# Minibinder swaps against an Actinomycetota hydrolase

The target was a hydrolase from Actinomycetota, or possibly one domain of it.

Target sequence: MIDLSADGHVHTAFSSGRDSVSVLVAAAEQAGLTELTFADRVGPDTSWLPPYLASIQRAQQRTDVVLRRGVEVEAIGIDGWLAFPSDLSGLEVISVGLNRLPLPAGLLSPDAVRGLVDNGTMRALDVIDQVVTVTGLAVERVSRYAPTRLARPLDFLARSGIDESAVPDAALAELVEALRVNGTVVEVSERHRLPGTRLVRACVEQGVRLVAASDAVRAGEVGVFRYVREVSAALADEAATASAAC

Starting minibinder: DDERAIRRLREKYGPFFKKFLDKIANSGDFGGSSNFSKEEKKIFIKGFREYVKLAKSVWRRRRRR

A model of the two together, with the target as the first chain:
């Protein structure tokens, strides 16, 4: 079951969103949400983190919606290293994003990986192994600092033209085990319509928590769940079927 | 240790990966076989597979702790 009264990932005008914290909170209230997590993307050069956190704190005083001070940090190293901002103080949640494929020297975009796989220079299975491994190492590292979520699980593969069905069962199991042992919460993304049913089912089977995430970039998207509602309904049907079979 | 192993791999393949990435960035043609020789592709494949193996080894060791 996924709680549709909570939105676990929205963006503000501090980074990639169109709307202020206060406008997004009003949208959350109108959507009937009980909880809203802000998770703008940050990096080493981010200068706006203190006013961002202060804005969320001020908004909390004017709403009954529980506001979570969060950010998304990019996994950039072959050992799970992340592009942390200089100061993590005041964060309640850190979402891990894998947006580019780490190499010993540099990062590959999904478009570059797609081209290299299409022309036979890279094997899809090696890309899958790297994504799973870096993700596992990254969530382990971040969990030392804050409650940790995984944003847009396996989005890099989809953007690289590698379908979730191509992920071997063993690799999927390794990923889910890493999420479980590190207490990582998995975001089910409305905007990106992922993860798919294989990963969702594996998470539920192993007790990995799922949260709804609009990945909203504007107020009208906050708390609007169609894909996440479908996923939540499918999980509820499976739970009812399993209980009846006893 | 893990940092030393990663540094050795970076030393062995890093200059090649940097050259390869620069070639991709300058060409704009990620899929064109004319951008890369058979030998360049072989070195890339070998280096990337060694990198994947190292990362998995690091990850497996850290899970046992």
């Amino acid at each position: 079951m996924i709680d549709l009264s909570a939105d676990g990932h929205v963006h503000t005008a501090f980074s990639s969103g169109r709307d202020s914290v206060s406008v997004l909170v009003a949208a959350a209230e109108q959507a009937g949400l009980t909880e809203l997590t802000f998770a703008d993307r940050v990096g080493p050069d981010t200068s706006w983190l203190p006013p961002y956190l202060a804005s969320i704190q001020r908004a909390q005083q004017r709403t009954d919606v529980v506001l979570r001070r969060g950010v998304e940090v990019e996994a950039i190293g072959i050992d799970g290293w992340l592009a942390f901002p200089s100061d993590l103080s005041g964060l309640e949640v850190i979402s891990v994003g894998l947006n580019r494929l780490p190499l010993p020297a540099g990062l590959l975009s999904p478009d570059a990986v797609r081209g290299l796989v299409d022309n036979g220079t890279m094997r899809a299975l090696d890309v899958i192994d790297q994504v799973v491994t870096v993700t596992g190492l990254a969530v382990e590292r971040v969990s030392r600092y804050a409650p940790t979520r995984l944003a847009r699980p396996l989005d890099f593969l989809a953007r690289s033209g590698i379908d979730e069905s191509a992920v071997p069962d063993a690799a999927l199991a390794e990923l889910v085990e890493a999420l479980r042992v590190n207490g990582t919460v998995v975001e089910v993304s409305e905007r990106h319509r992922l993860p798919g049913t294989r990963l969702v089912r594996a998470c539920v089977e192993q007790g990995v928590r799922l949260v709804a995430a609009s990945d909203a970039v504007r107020a009208g998207e906050v708390g609007v769940f169609r894909y996440v509602r479908e996923v939540s309904a499918a999980l509820a049907d499976e739970a009812a079927t399993a209980s009846a079979a006893c | 240790d893990d940092e030393r192993a990663i540094r050795r791999l970076r030393e062995k393949y890093g200059p090649f990966f940097k050259k390869f990435l620069d070639k991709i960035a300058n060409s704009g043609d990620f899929g064109g076989s004319s951008n890369f020789s058979k030998e360049e592709k072989k070195i890339f494949i070998k280096g990337f597979r060694e990198y994947v193996k190292l990362a998995k080894s690091v990850w497996r060791r850290r899970r046992r702790r």

All structures and outcomes here come from computed predictions, not from measurements.

## G32K and W59F

The model said that G32K with W59F greatly strengthened the interface. On the binder's second helix, W59 had covered target V132, T133, G136, L137, E174 and A178, and F59 kept all but V132 and A178. In the loop between the helices, K32 only grazed target G115 and N119. Binder R10 also formed a salt bridge with target D79. The smaller ring may have seated better, but neither swap was tested alone. This design became the template, the best so far and the basis for further swaps.

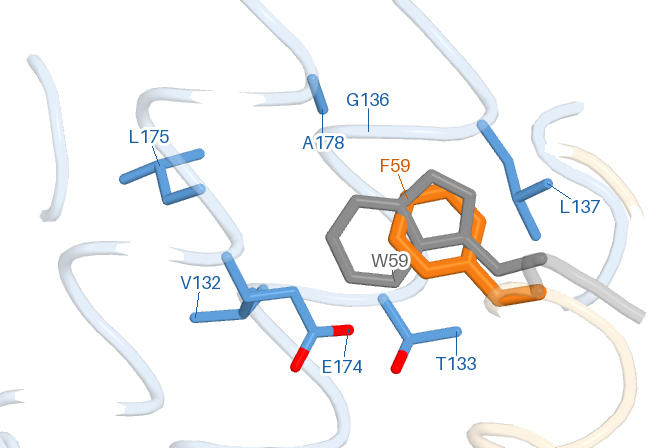
W59F near target T133, G136, L137 and E174, with the old side chain in gray, the new one in orange and target residues in blue. Throughout, dashed lines are the polar contacts of just the one model drawn; some don't hold up in repeat predictions, and the text doesn't count them.

## Y13L and K41M

For predicted binding, Y13L with K41M was very harmful. On the first helix, Y13 had rested against target P104, which L13 hardly reached. On the second, M41 still met target T121 but lacked the hydrogen bond from K41 to the backbone of target N119. Methionine has no side-chain donor to replace the lysine amine. Either loss could have mattered, and the template was kept.

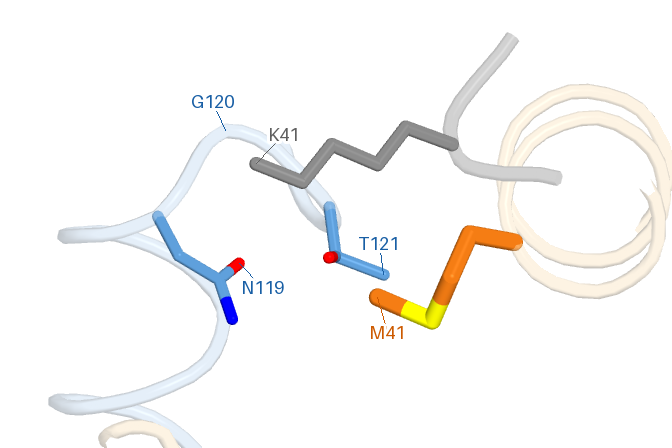
K41M beside target N119, G120 and T121.

## R10M and I24D

The variant carrying R10M and I24D, both on the first helix, was predicted to bind more weakly than the template. M10 touched target I78 and P104 but could not keep the arginine's salt bridge to target D79. I24 had lain against target L108 and L116, whereas D24 made no lasting contact, plausibly because a carboxylate is a poor partner for leucines. Neither swap was retained.

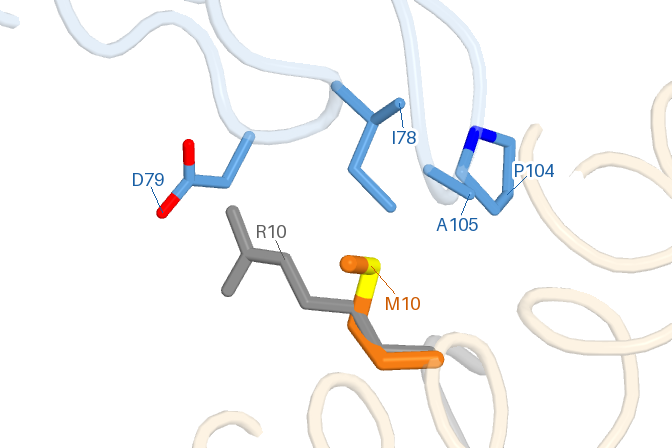
R10M with target I78, D79, P104 and A105.

## Y51I and F59Y

Y51I and F59Y, both on the second helix, gave a much looser predicted binder than the template. I51 kept the contact with target P104 and added I78. Y59 stayed on target G136 and L137, but exchanged T133 and E174 for A178. Binder Y13 and F17 also lost contacts, with target P104 and L103 respectively. The added hydroxyl may have displaced ring 59, although losing ring 51 could also have been responsible. The template stood.

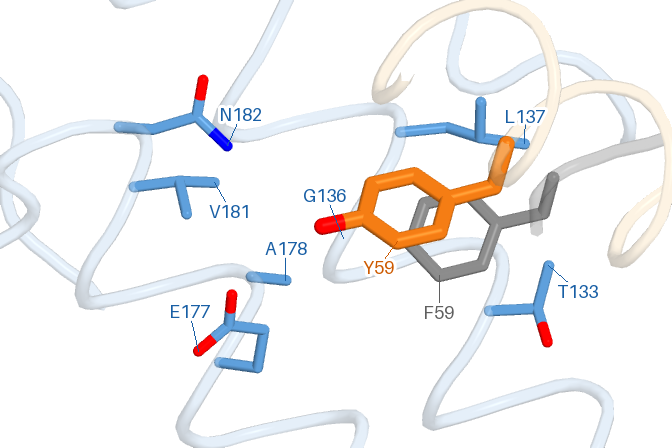
F59Y near target T133, G136, L137 and A178.

## F30V and R60N

Taken together, F30V and R60N appeared neutral for predicted binding. In the loop, V30 met target A112 as F30 had, suggesting that this contact did not need a ring. On the second helix, N60 gave up the arginine's salt bridge to target E174. Binder K56 paired with that glutamate instead, which may have compensated. The template was unchanged.

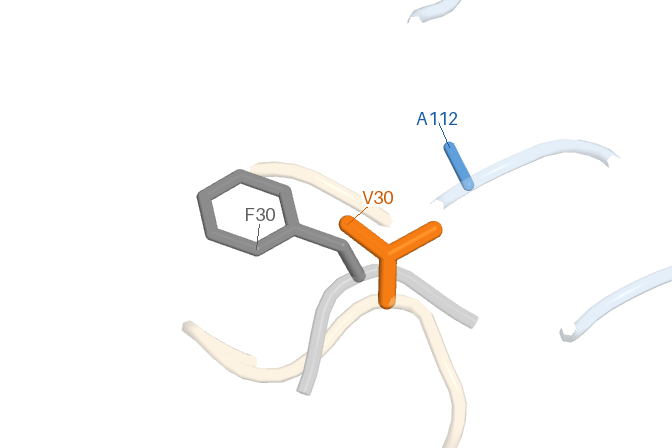
F30V next to target A112.

## F17Q and R49Q

With F17Q and R49Q, the binder was expected to bind far more weakly than the template. On the first helix, F17 had spanned target L103 and P104, while polar Q17 reached only P104, and binder R10 lost its salt bridge to target D79. On the second, Q49 removed a positive charge near target R123 and hydrogen-bonded to target D126. That looked chemically favorable, making the lost ring the likelier cause. Both swaps were dropped.

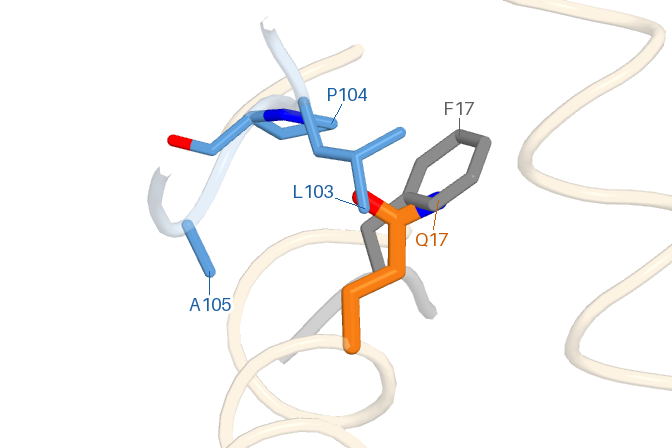
F17Q beside target L103, P104 and A105.

## F36E and F48Y

According to the model, F36E with F48Y weakened the interface. Loop residue F36 had brushed target L116 and T121, but E36 held no stable contact. On the second helix, Y48 kept the contacts with target L103, M122 and D126 and added a hydrogen bond to Q130. Nearby, binder I45, R49 and V52 lost contact with target R123, D126 and D129, respectively, so the new bond may have come at their expense. The template was retained.

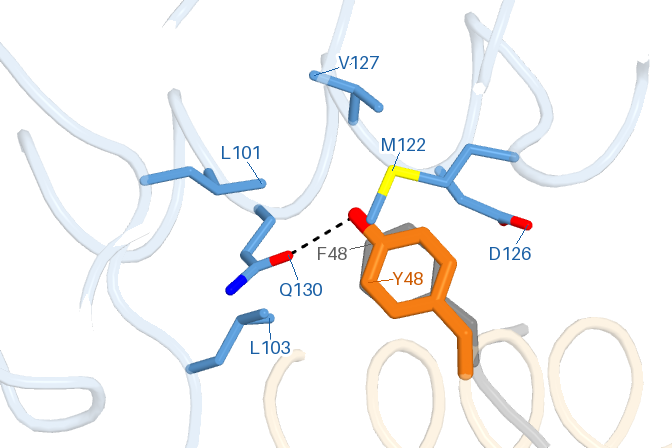
F48Y among target L103, M122, D126 and Q130.

## L21I and Y51W

L21I with Y51W did considerable harm to predicted binding. On the first helix, L21 had fitted against target A105, G106 and L108. I21, which branches closer to the backbone, met L103 and G106 instead. W51 reached target I78 and L103 as well as P104, while binder R49 lost contact with target D126. Both swaps preserved hydrophobic character, so shape may have been the problem. Neither was carried forward.

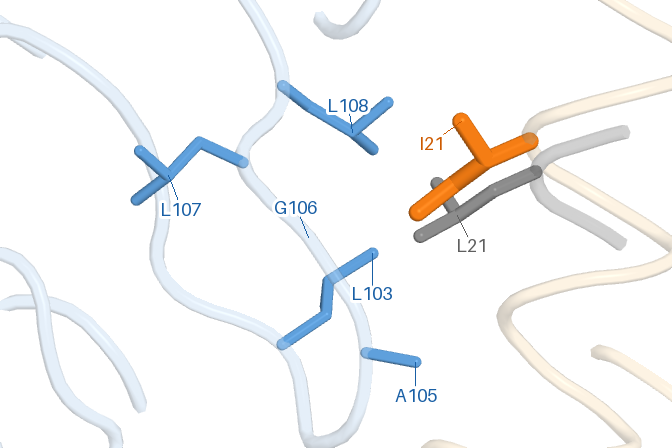
L21I near target L103, A105, G106 and L108.

## F17L and F36Y

Predicted binding of the F17L and F36Y variant was much weaker than the template's. L17 left target L103 and P104 and only skimmed A105. Y36 remained marginal in the loop, near target L116, N119 and T121. Binder I6 and R10 both lost their contacts with target D79. Together with F17Q, this suggested that the phenyl ring helped position the first helix and that hydrophobicity alone was not enough. The template stayed.

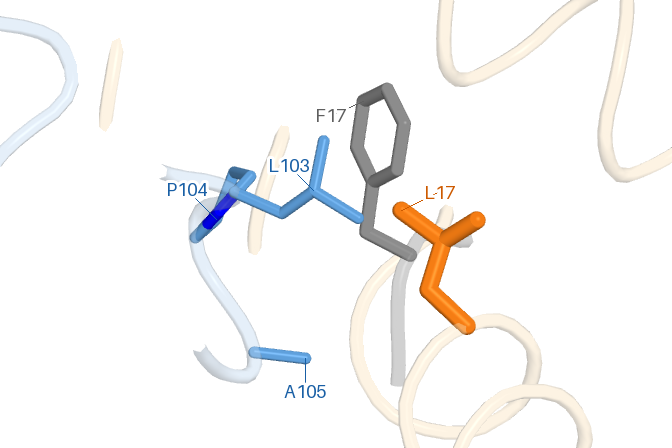
F17L with target L103, P104 and A105.

## F17H and R63L

The design with F17H and R63L was modelled as a looser binder than the template. H17, smaller and more polar than phenylalanine, made only glancing contact with target L103, P104 and A105, and the salt bridge from binder R10 to target D79 disappeared again. Near the end of the second helix, L63 traded a salt bridge with target E174 for contact across E174, E177 and A178. The resemblance to earlier F17 swaps pointed toward H17 as the cause. The pair was not adopted.

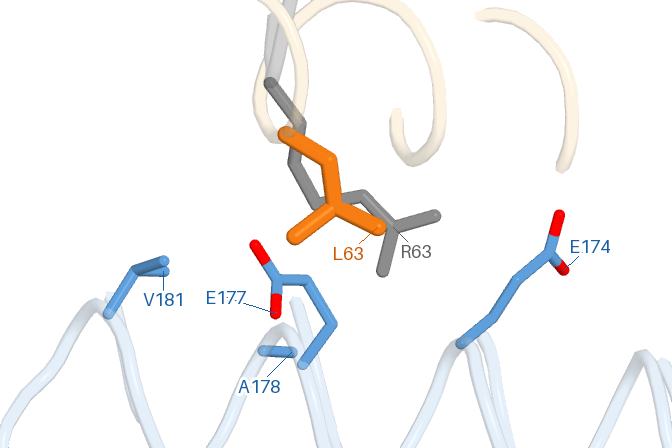
R63L beside target E174, E177, A178 and V181.

## K32L and F59M

As a pair, K32L and F59M were predicted to disfavor binding. L32 touched target G115 and N119 as lightly as K32 had. M59 kept target T133 and L137 and gained V132, but let go of G136 and E174. A flexible chain may have covered the exposed surface at G136 less well than a flat ring, though the lost charge at binder position 32 could have contributed. The template was kept.

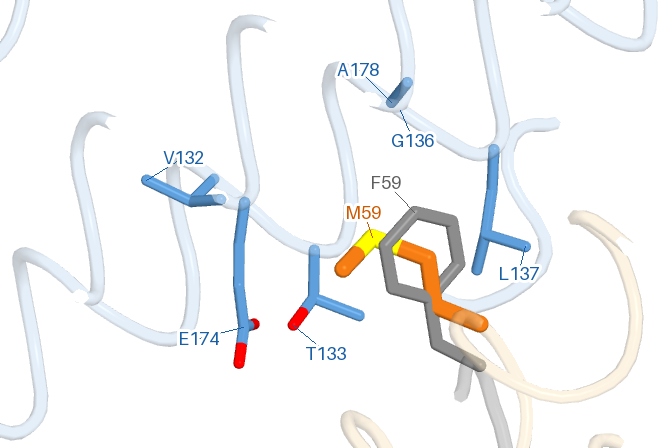
F59M near target V132, T133, G136 and L137.

## G31A and F48Y

Carrying G31A and F48Y, the binder had weaker predicted binding than the template. The backbone of loop residue G31 had hydrogen-bonded to target N119. A31 lost that bond, perhaps because the loop needed glycine's conformational freedom. Y48 again hydrogen-bonded to target Q130, and binder I45 again lost target R123. Both F48Y designs fell short, but each contained another plausible cause. The template did not change.

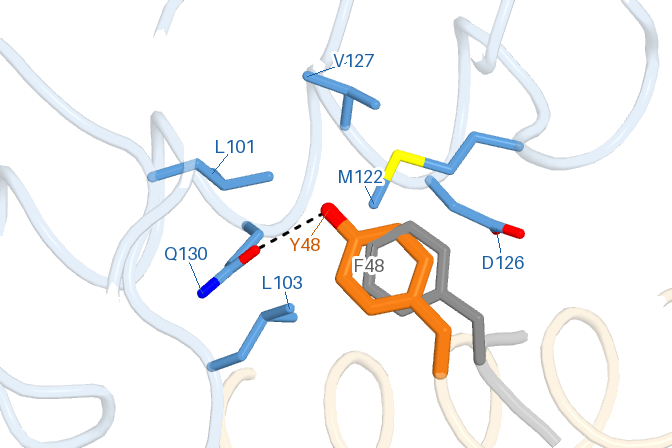
F48Y with target L103, M122, D126, V127 and Q130.

## I6L and R63L

The model indicated that I6L with R63L strengthened the interface. Early in the first helix, L6 kept contact with target D79 but not I78. L63 again replaced the salt bridge to target E174 with contact along E174, E177 and A178, where leucine could cover the alanine and the glutamates' nonpolar stems. Binder Y51 gained a hydrogen bond to target Q130, and binder F59 reached target V132. The result reinforced the suspicion that F17H had caused the earlier decline, without showing which leucine helped here. This design became the template.

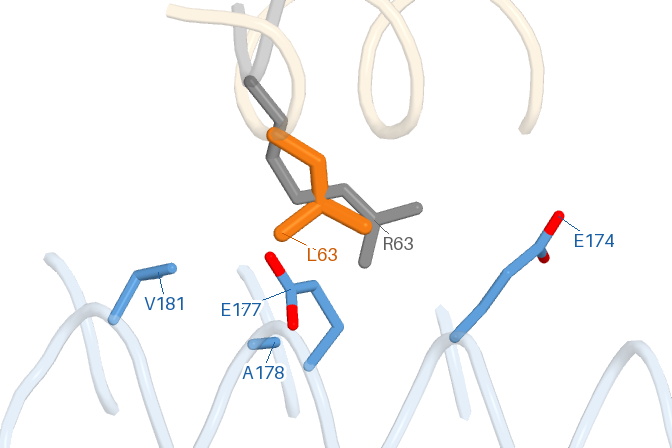
R63L against target E174, E177, A178 and V181.

## R10W and K41L

R10W with K41L was strongly detrimental to predicted binding. W10 retained target I78 but lost P104 and the salt bridge to D79. L41 lost the hydrogen bond to the backbone of target N119 and scarcely reached T121. At both positions, a nonpolar side chain had removed a specific polar link, a likely reason for the drop. The template remained in place.

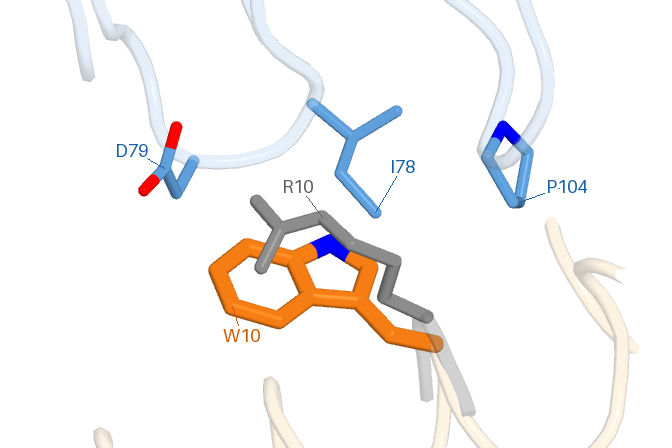
R10W near target I78, D79 and P104.

## R10N and R62L

The R10N and R62L variant was expected to bind less strongly than the template. Short, neutral N10 lost target I78 and D79 and only brushed P104. On the second helix, L62 still touched target E140 but forfeited the arginine's salt bridge to it, while removing a positive charge near target R144. The two lost salt bridges probably outweighed any relief from repulsion. Both swaps were set aside.

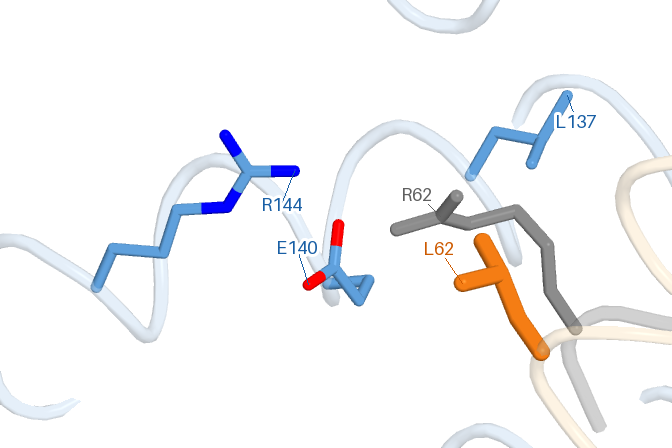
R62L beside target L137, E140 and R144.

## Y13F and A55H

Y13F with A55H gave a binder predicted to be about as tight as the template. F13 rested on target P104 as tyrosine had, suggesting that the hydroxyl was dispensable. On the second helix, A55 had only just reached target Q130 and T133. H55 contacted I78 and T133 and hydrogen-bonded to Q130 and the backbone of I78. The contacts did not explain why these additions brought no gain. The template was kept.

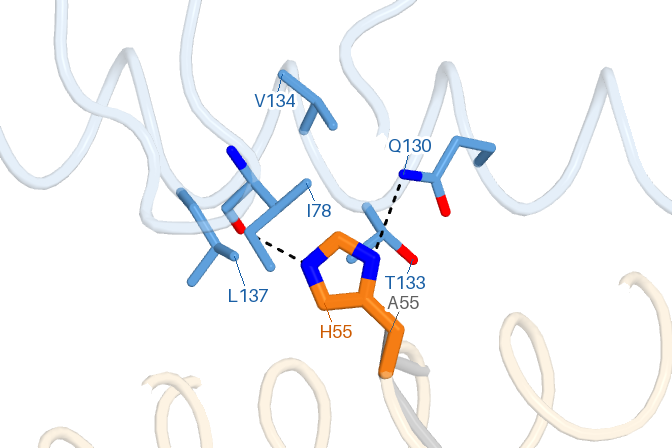
A55H among target I78, Q130 and T133.

## The final design

The best design carried I6L, G32K, W59F and R63L. It had a confidently modelled interface and far better predicted binding than the start.

Final sequence: DDERALRRLREKYGPFFKKFLDKIANSGDFGKSSNFSKEEKKIFIKGFREYVKLAKSVFRRRLRR

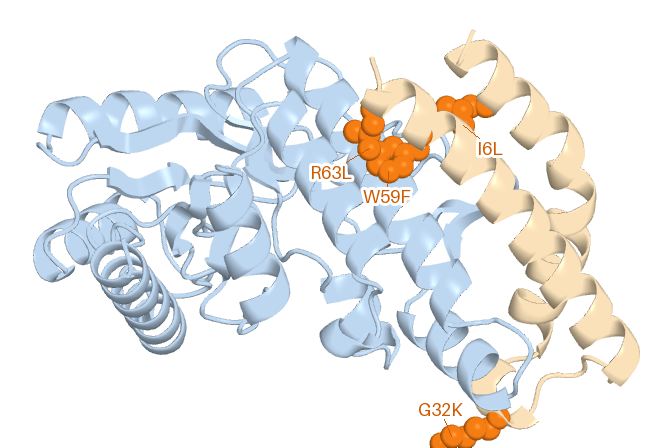
The final complex, with the target in pale blue, the binder in pale orange and side chains differing from the start as orange spheres.

## What the predictions favored

Because swaps came in pairs, these preferences were inferred. On the first helix, the predictions favored R10 for its reach and charge at target D79, an aromatic ring at position 13 against target P104, and F17 across target L103 and P104. Binder L21 and I24 suited the nonpolar surface around target L108 and L116.

Around target N119, the predictions favored binder G31 and K41, each supplying a hydrogen bond. Further along the second helix, they favored F48 by target L103 and M122, Y51 by target P104 and Q130, F59 over target G136 and L137, and R62 opposite target E140. L63 by target A178 accompanied a gain when paired with L6. Binder positions 30, 55 and 60 appeared more tolerant.

The changes to avoid were replacing binder F17, removing the positive side chains at 10 or 41, placing acids at 24 or 36, and adding hydroxyls to the rings at 48 or 59. Extra contacts or hydrogen bonds did not by themselves improve predicted binding.